Editing a minibinder against transmembrane protein 126A

The target is transmembrane protein 126A from Reduviidae.

Target sequence: MSVLIQKGKAPEGAVRISREEAIKLQWKLVLDWKPASDVWPFRYGVASLAIGSAISGIMIASHFRRKLKLKDIGRIAMYLPNVVIPSLALPILHQKLVSEPILIQADCPVCIQLRSIVLQNAIGLVYPLILTPLSGYLLASTFATTRLPLLSYTNLGSLINVYRGIIEPFTTRLMALSIFHTVLAIAITESEAKSLFKIQKILYDKLDVDSEPLPISQNS

Starting binder sequence: MKKKLIKEYKSFFKDKNSKVRKFFYEMQKKAKEELLINALIALVAFKLSFKNPKYIIIAIIAIIKIIKIVKKGDKEWKKFRKKARKQ

Co-folded model of the target and the binder:
Amino acid sequence: MSVLIQKGKAPEGAVRISREEAIKLQWKLVLDWKPASDVWPFRYGVASLAIGSAISGIMIASHFRRKLKLKDIGRIAMYLPNVVIPSLALPILHQKLVSEPILIQADCPVCIQLRSIVLQNAIGLVYPLILTPLSGYLLASTFATTRLPLLSYTNLGSLINVYRGIIEPFTTRLMALSIFHTVLAIAITESEAKSLFKIQKILYDKLDVDSEPLPISQNS
Amino acid sequence: MKKKLIKEYKSFFKDKNSKVRKFFYEMQKKAKEELLINALIALVAFKLSFKNPKYIIIAIIAIIKIIKIVKKGDKEWKKFRKKARKQ
């Protein structure tokens, strides 16, 4: 049975377990659960979030590389920090900020849902949108692939205008990506809540069976 | 007979825990719809603001509604949690 009775601080008459211990117990339950189809959002659902982040990072980086005419220059330097790092960070942050509050039901469901939406869009879209011009401008300036204002703080306004010109034709795709991330985050967060409800119901049923047959139960 | 007794016992425990879970899930389902609609409004208004800056005002209104939805949900959750703890 899950002993996660924490709906905030220690409820009266309940077993007292620290928040960290409760989270560890719930993660062990989810990770050891069979069949995996009952707990797939907690185990593998975050992979879909990572893939979504990878898709958006690739699209943003490729768009900037196309506009700055970088071709094959610095592919690792732009794709690694804009695609690989967010795709690895997003599952970890989702599990820490969204999945764990769902597992112990510590926070308001509305707050958890907003947190999931914000996290997905921040890591999947905003992070690459900020980082890509930094690396792309450096590469384009170093290899002289496109005429850019000097990379200095005195030309910041000109660099922002160049950025706006690069991103403006991409804004429709950016909106579509943001809608995609929002829907994906909502779907995965809701699936996590459904999965938790299902496994706890099954666990209660199994606990009841194990606790009752004992007085005359024999090994045959 | 043993299966019948187990069903009645499960129904009793199920109701106690299921009320908290149903409330959690119902809030999440309602929040999903409200947050999605306002997020979509904010995104569309922001995209349209590149053509006409007046649309940024609509985006700000949608964001304010999202903040109000979250605050209202937090208050409702805390009230329910206090009630459940007293029983």

All structures and binding outcomes here are computed predictions, and none has been checked by experiment.

Trial 1 changes Arg21 to Thr in the binder's second helix. The predicted outcome is a gain of affinity. Arg21 lies against target Gln105 and Gln200, hydrogen bonding to the latter. In a shifted pose, Thr21 hydrogen bonds to both and packs against target Leu196 and Phe197, while binder Tyr9 reaches target Leu203. Threonine offers a hydroxyl beside a methyl group, which probably suits this mix of amides and hydrophobic side chains. This variant becomes the working design.

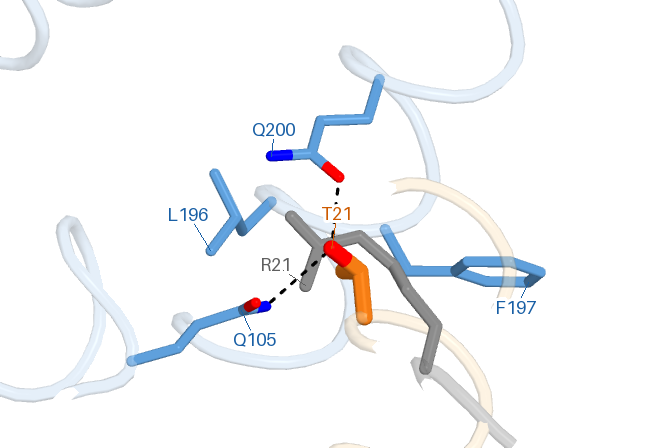
Arg21 to Thr beside target Gln105, Leu196, Phe197 and Gln200, with the old side chain gray, the new one orange and target residues blue. Here and below, any dashes link polar atoms that lie close in one sampled model; the text follows the consensus of the predictions, so the two can differ.

Trial 2 changes Lys4 to Tyr in the first helix. Once it is in the sequence, predicted affinity is essentially unchanged. Neither side chain holds a steady contact with the target, and a new touch between binder Phe12 and target Met1 brings no evident benefit. The edit is not kept.

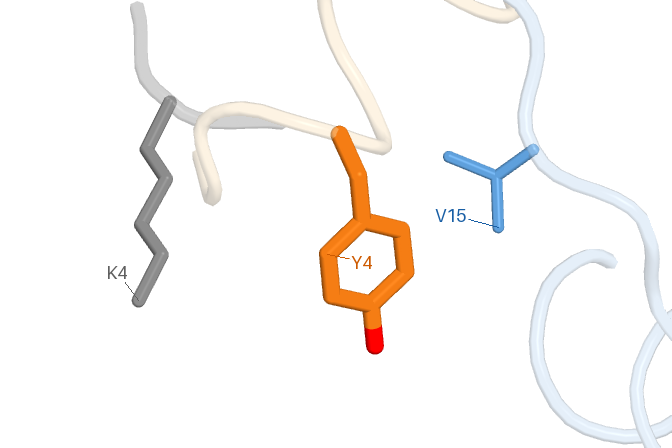
Lys4 to Tyr with target Val15, the old binder overlaid on the new pose.

In trial 3, with Phe13 to Ala applied, predicted binding is maintained. This loop phenylalanine only grazes target Gln26 and Gln200, and alanine makes no lasting contact. Although the pose moves, the ring appears dispensable. The working design stays as it is.

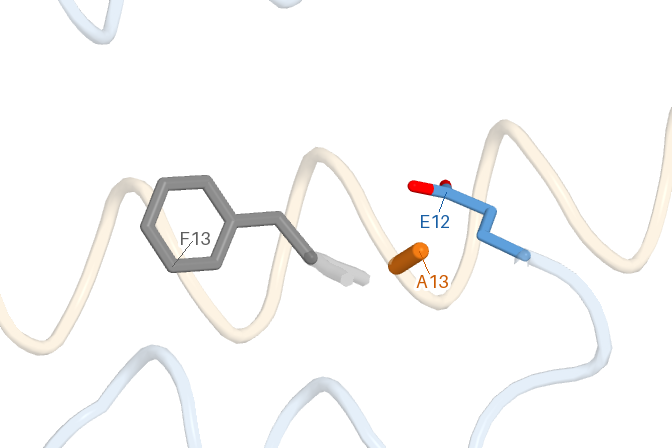
Phe13 to Ala with target Glu12, the old binder overlaid on the new pose.

Trial 4 pairs Ile6 to Leu with Phe12 to Pro, both in the first helix. The prediction is no real change in affinity. Position 6 trades target Lys206 and Leu207 for Leu203. Proline gives up the contact with target Leu25, which binder Tyr9 takes over as it leaves Leu203. These contacts seem easily exchanged, and neither edit is kept.

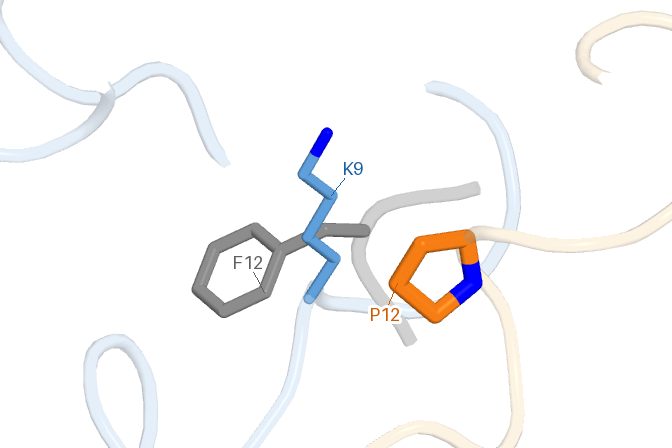
Phe12 to Pro with target Lys9, the old binder overlaid on the new pose.

In trial 5, once Phe13 to His and Phe24 to Tyr are in the sequence, affinity is predicted to be lower. His13 merely brushes target Tyr204. Phe24, in the second helix, sits among target Ile102, Gln105, Pro109, Ile112 and Ala193; tyrosine loses Ile112 as the pose shifts. Its added hydroxyl may fit poorly in this largely nonpolar pocket, though the edits are not tested separately. Both are discarded.

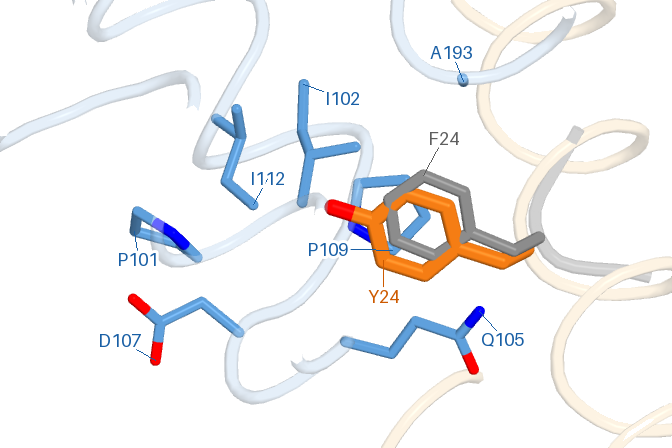
Phe24 to Tyr among target Ile102, Gln105, Pro109, Ile112 and Ala193.

With Tyr25 to Gln and Trp77 to Tyr applied in trial 6, modelled binding is reduced. Tyr25 covers target Ala193 and Lys194, whereas glutamine touches Phe197 instead. In the third helix, Trp77 rests on target Gln105, Asp107, Cys108 and Pro109; tyrosine keeps the last three and hydrogen bonds to the Gln105 backbone. The pose shifts, separating binder Thr21 from target Leu196 and binder Tyr9 from target Leu203. Lost aromatic surface at either position could outweigh the new bond. Neither edit is kept.

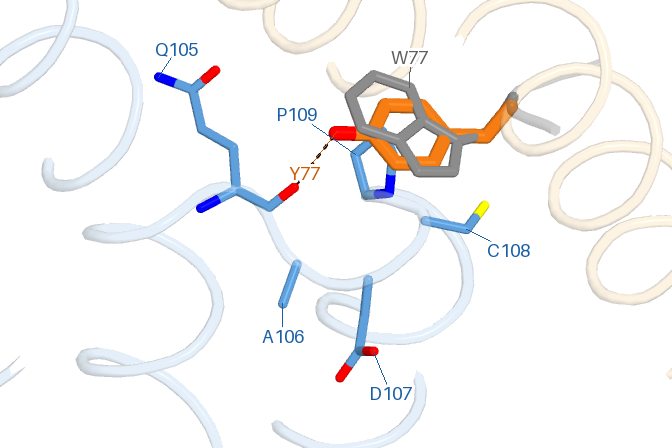
Trp77 to Tyr against target residues Gln105 through Pro109.

Trial 7 combines Lys14 to Glu with Leu36 to Phe. Predicted affinity comes out about the same. Loop position 14 swaps a faint touch on target Gly8 for one on Tyr204. In the second helix, Phe36 extends leucine's contact with target Ile186 to Thr182 and Val183, while binder Tyr9 loses target Leu203. There seems to be room for a ring here, but no clear reward, so the working design stands.

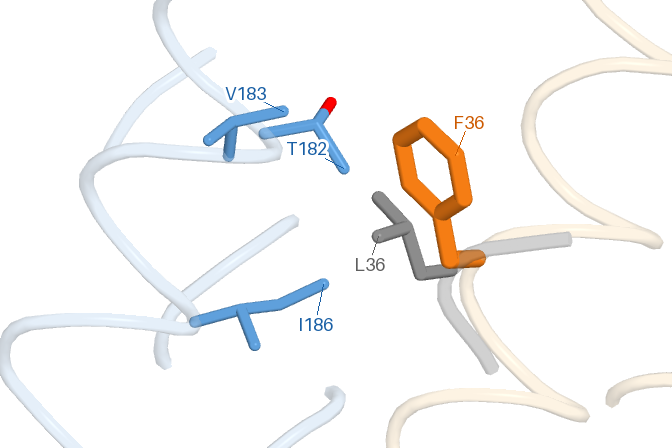
Leu36 to Phe beside target Thr182, Val183 and Ile186.

Once Tyr9 to Pro is in the sequence in trial 8, computed affinity is unchanged. Tyrosine packs against target Leu29, Gln200 and Leu203 and hydrogen bonds to Gln200, all of which proline abandons. In the shifted pose, binder Lys14 forms a salt bridge with target Asp208 and binder Asn17 hydrogen bonds to target Tyr204, perhaps compensating. The edit is not carried forward.

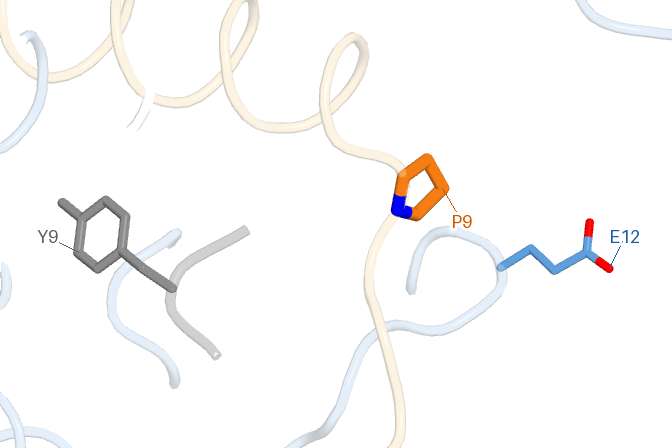
Tyr9 to Pro with target Glu12, the old binder overlaid on the new pose.

With Asn17 to Tyr and Phe24 to His applied in trial 9, binding is expected to hold about level. Asn17, early in the second helix, hardly reaches target Gln200; tyrosine packs on Gln200 and Tyr204 and hydrogen bonds to the Ile104 backbone. His24 loses target Ile102, Ile112 and Ala193 but keeps Gln105 and Pro109 and bonds to the Asp107 backbone. Binder Asp74 leaves target Cys111. Gains may offset losses, and evidently losing Ile112, as in trial 5, need not be costly overall. Neither edit is kept.

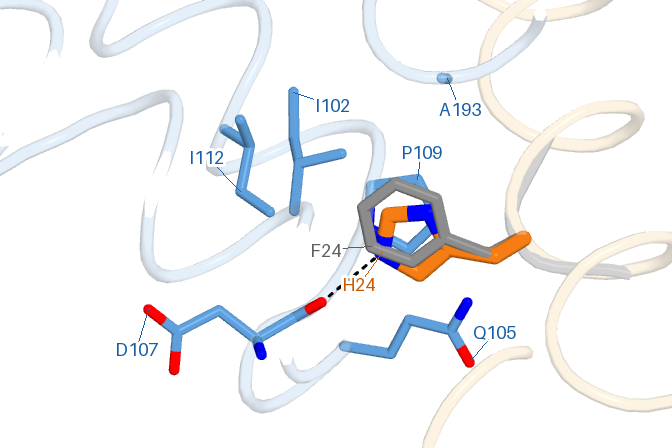
Phe24 to His among target Ile102, Gln105, Asp107, Pro109, Ile112 and Ala193.

Trial 10 joins Phe12 to Ala with Leu35 to Phe. The predicted outcome is a loss of affinity. Ala12 has only glancing contact with target Ile17 and Leu25, where phenylalanine packed on Leu25. Midway along the second helix, position 35 leaves target Gln113 for Val110, Leu114 and Ile117. Since trial 4 tolerated losing Phe12, suspicion falls on the new ring, although its contacts do not explain the loss. Both edits are dropped.

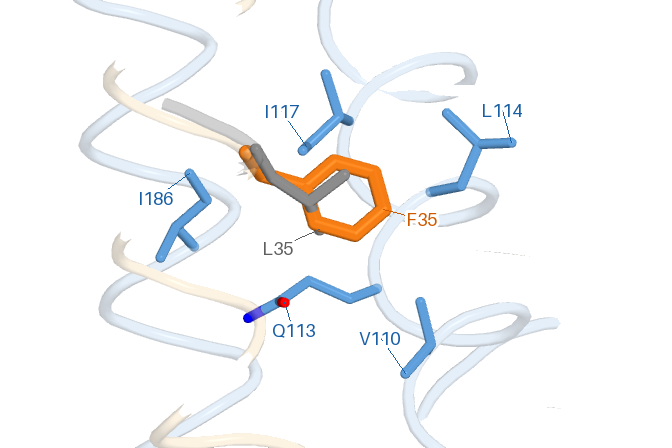
Leu35 to Phe near target Val110, Gln113, Leu114, Ile117 and Ile186.

In trial 11, once Val20 to Asn and Leu35 to Phe are in the sequence, predicted affinity is lower. Position 20, in the second helix, skims target Gln105 either way. Phe35 retains target Gln113 and adds Val110, Leu114 and Ile117. Binder Tyr25 and Lys29 reach target Glu190, but binder Thr21, Lys32 and Leu43 lose their packing on target Gln200, Glu190 and Ile179, respectively. Both Phe35 variants fare worse, suggesting that its bulk disturbs how the helix sits, though it is never tested alone. The working design is unchanged.

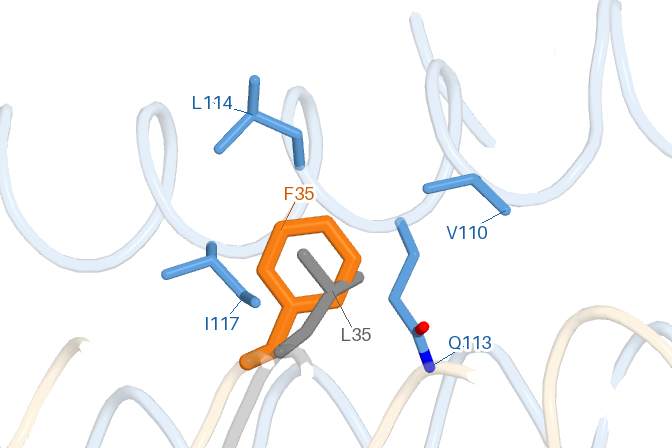
Leu35 to Phe against target Val110, Gln113, Leu114 and Ile117.

With Ser18 to Leu and Lys47 to Arg applied in trial 12, predicted binding is enhanced. The edits lie toward opposite ends of the second helix. Ser18 scarcely meets target Phe197 and Gln200, whereas leucine packs against both, plus Lys201 and Tyr204, plausibly burying more nonpolar surface. Lys47 hydrogen bonds to target Thr172; arginine's broader donor group bonds to Thr171 as well, while staying against Met175. Binder Gln28 loses target Gln113. Either edit or both could account for the gain, and both enter the working design.

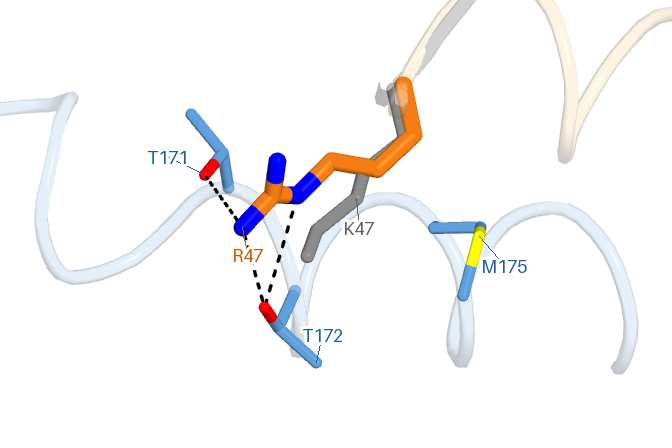
Lys47 to Arg beside target Thr171, Thr172 and Met175.

Trial 13 changes Lys3 to Tyr in the first helix. The prediction is no appreciable change in affinity. Lysine has no steady partner, and tyrosine only brushes target Glu212 and Pro213. The pose shifts and binder Lys14 meets target Tyr204 and forms a salt bridge with Asp208, without apparent benefit. The edit is left out.

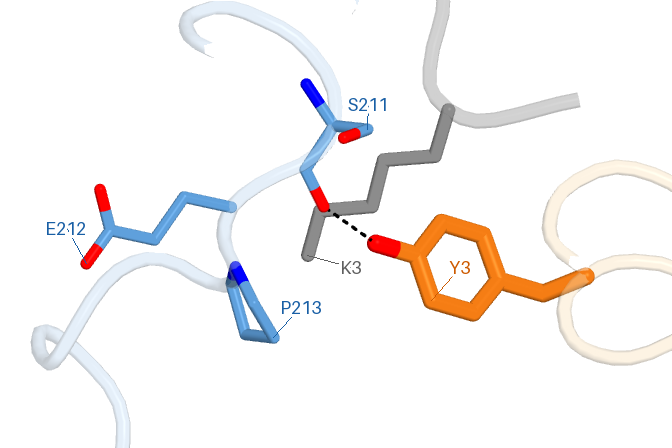
Lys3 to Tyr near target Ser211, Glu212 and Pro213, the old binder overlaid on the new pose.

Once Leu5 to Met and Ile6 to Leu are in the sequence in trial 14, modelled affinity is much the same. Position 5, previously without a stable contact, packs on target Lys28 and Asp32, while position 6 lets go of target Leu207. Again the first helix changes partners to little effect, and neither edit is kept.

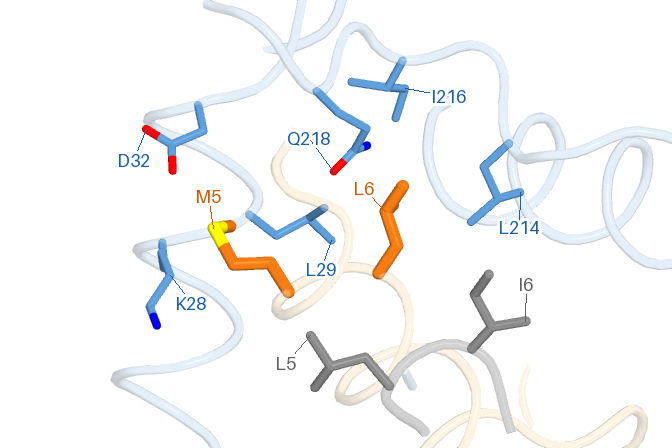
Leu5 to Met and Ile6 to Leu near target Lys28, Leu29, Asp32 and Leu214, the old binder overlaid on the new pose.

With Lys2 to Ala and Leu40 to Gln applied in trial 15, predicted binding is reduced. Position 2 stays clear of the target. Gln40, in the second helix, still touches target Ile179, but now sets a polar amide against a hydrocarbon side chain. Binder Leu36 gains target Thr182 and Val183, and binder Leu43 slides from target Ile179 to Met175. Binder Arg47 loses its bond to target Thr172, and binder Phe50 leaves target Thr171. Gln40 is the likelier cause, though it is not isolated. Both edits are rejected.

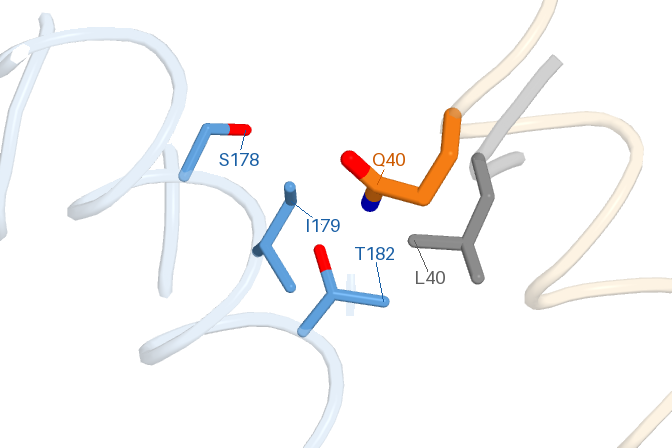
Leu40 to Gln beside target Ser178, Ile179 and Thr182.

The best design overall comes from trial 12 and carries Ser18 to Leu, Arg21 to Thr and Lys47 to Arg. Its predicted binding is far better than the starting design's, and its interface is modelled with confidence.

Final binder sequence: MKKKLIKEYKSFFKDKNLKVTKFFYEMQKKAKEELLINALIALVAFRLSFKNPKYIIIAIIAIIKIIKIVKKGDKEWKKFRKKARKQ

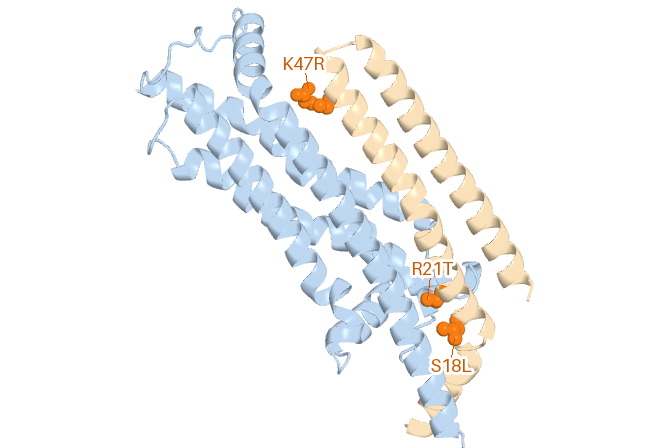
The final complex, with the target pale blue, the binder pale orange and the side chains that differ from the start as orange spheres.

Against this target, the predictions favor a long second helix with well-matched side chains throughout. The clearest preference is for threonine over arginine at binder position 21, bridging target Gln105 and Gln200. Leu18 against target Phe197 and Tyr204, and Arg47 donating hydrogen bonds to target Thr171 and Thr172, are favored as a pair. Between them, the results support keeping aromatic Phe24 by target Pro109 and Tyr25 by target Ala193 and Lys194, with leucines at 35 and 40 against target Gln113 and Ile179. In the third helix, Trp77 covers the target loop from Gln105 to Cys108. The salt bridge from binder Lys32 to target Glu190, and the packing of binder Ile66 and Val70 on target Leu114, also appear in the final model, but no trial edits those residues.

The predictions argue against Phe at binder position 35 and, more tentatively, Tyr at 24 or 77 and Gln at 25 or 40, each seen only alongside another edit. Changes confined to the first helix and the loop after it make little predicted difference, and extra contacts alone do not guarantee a better design.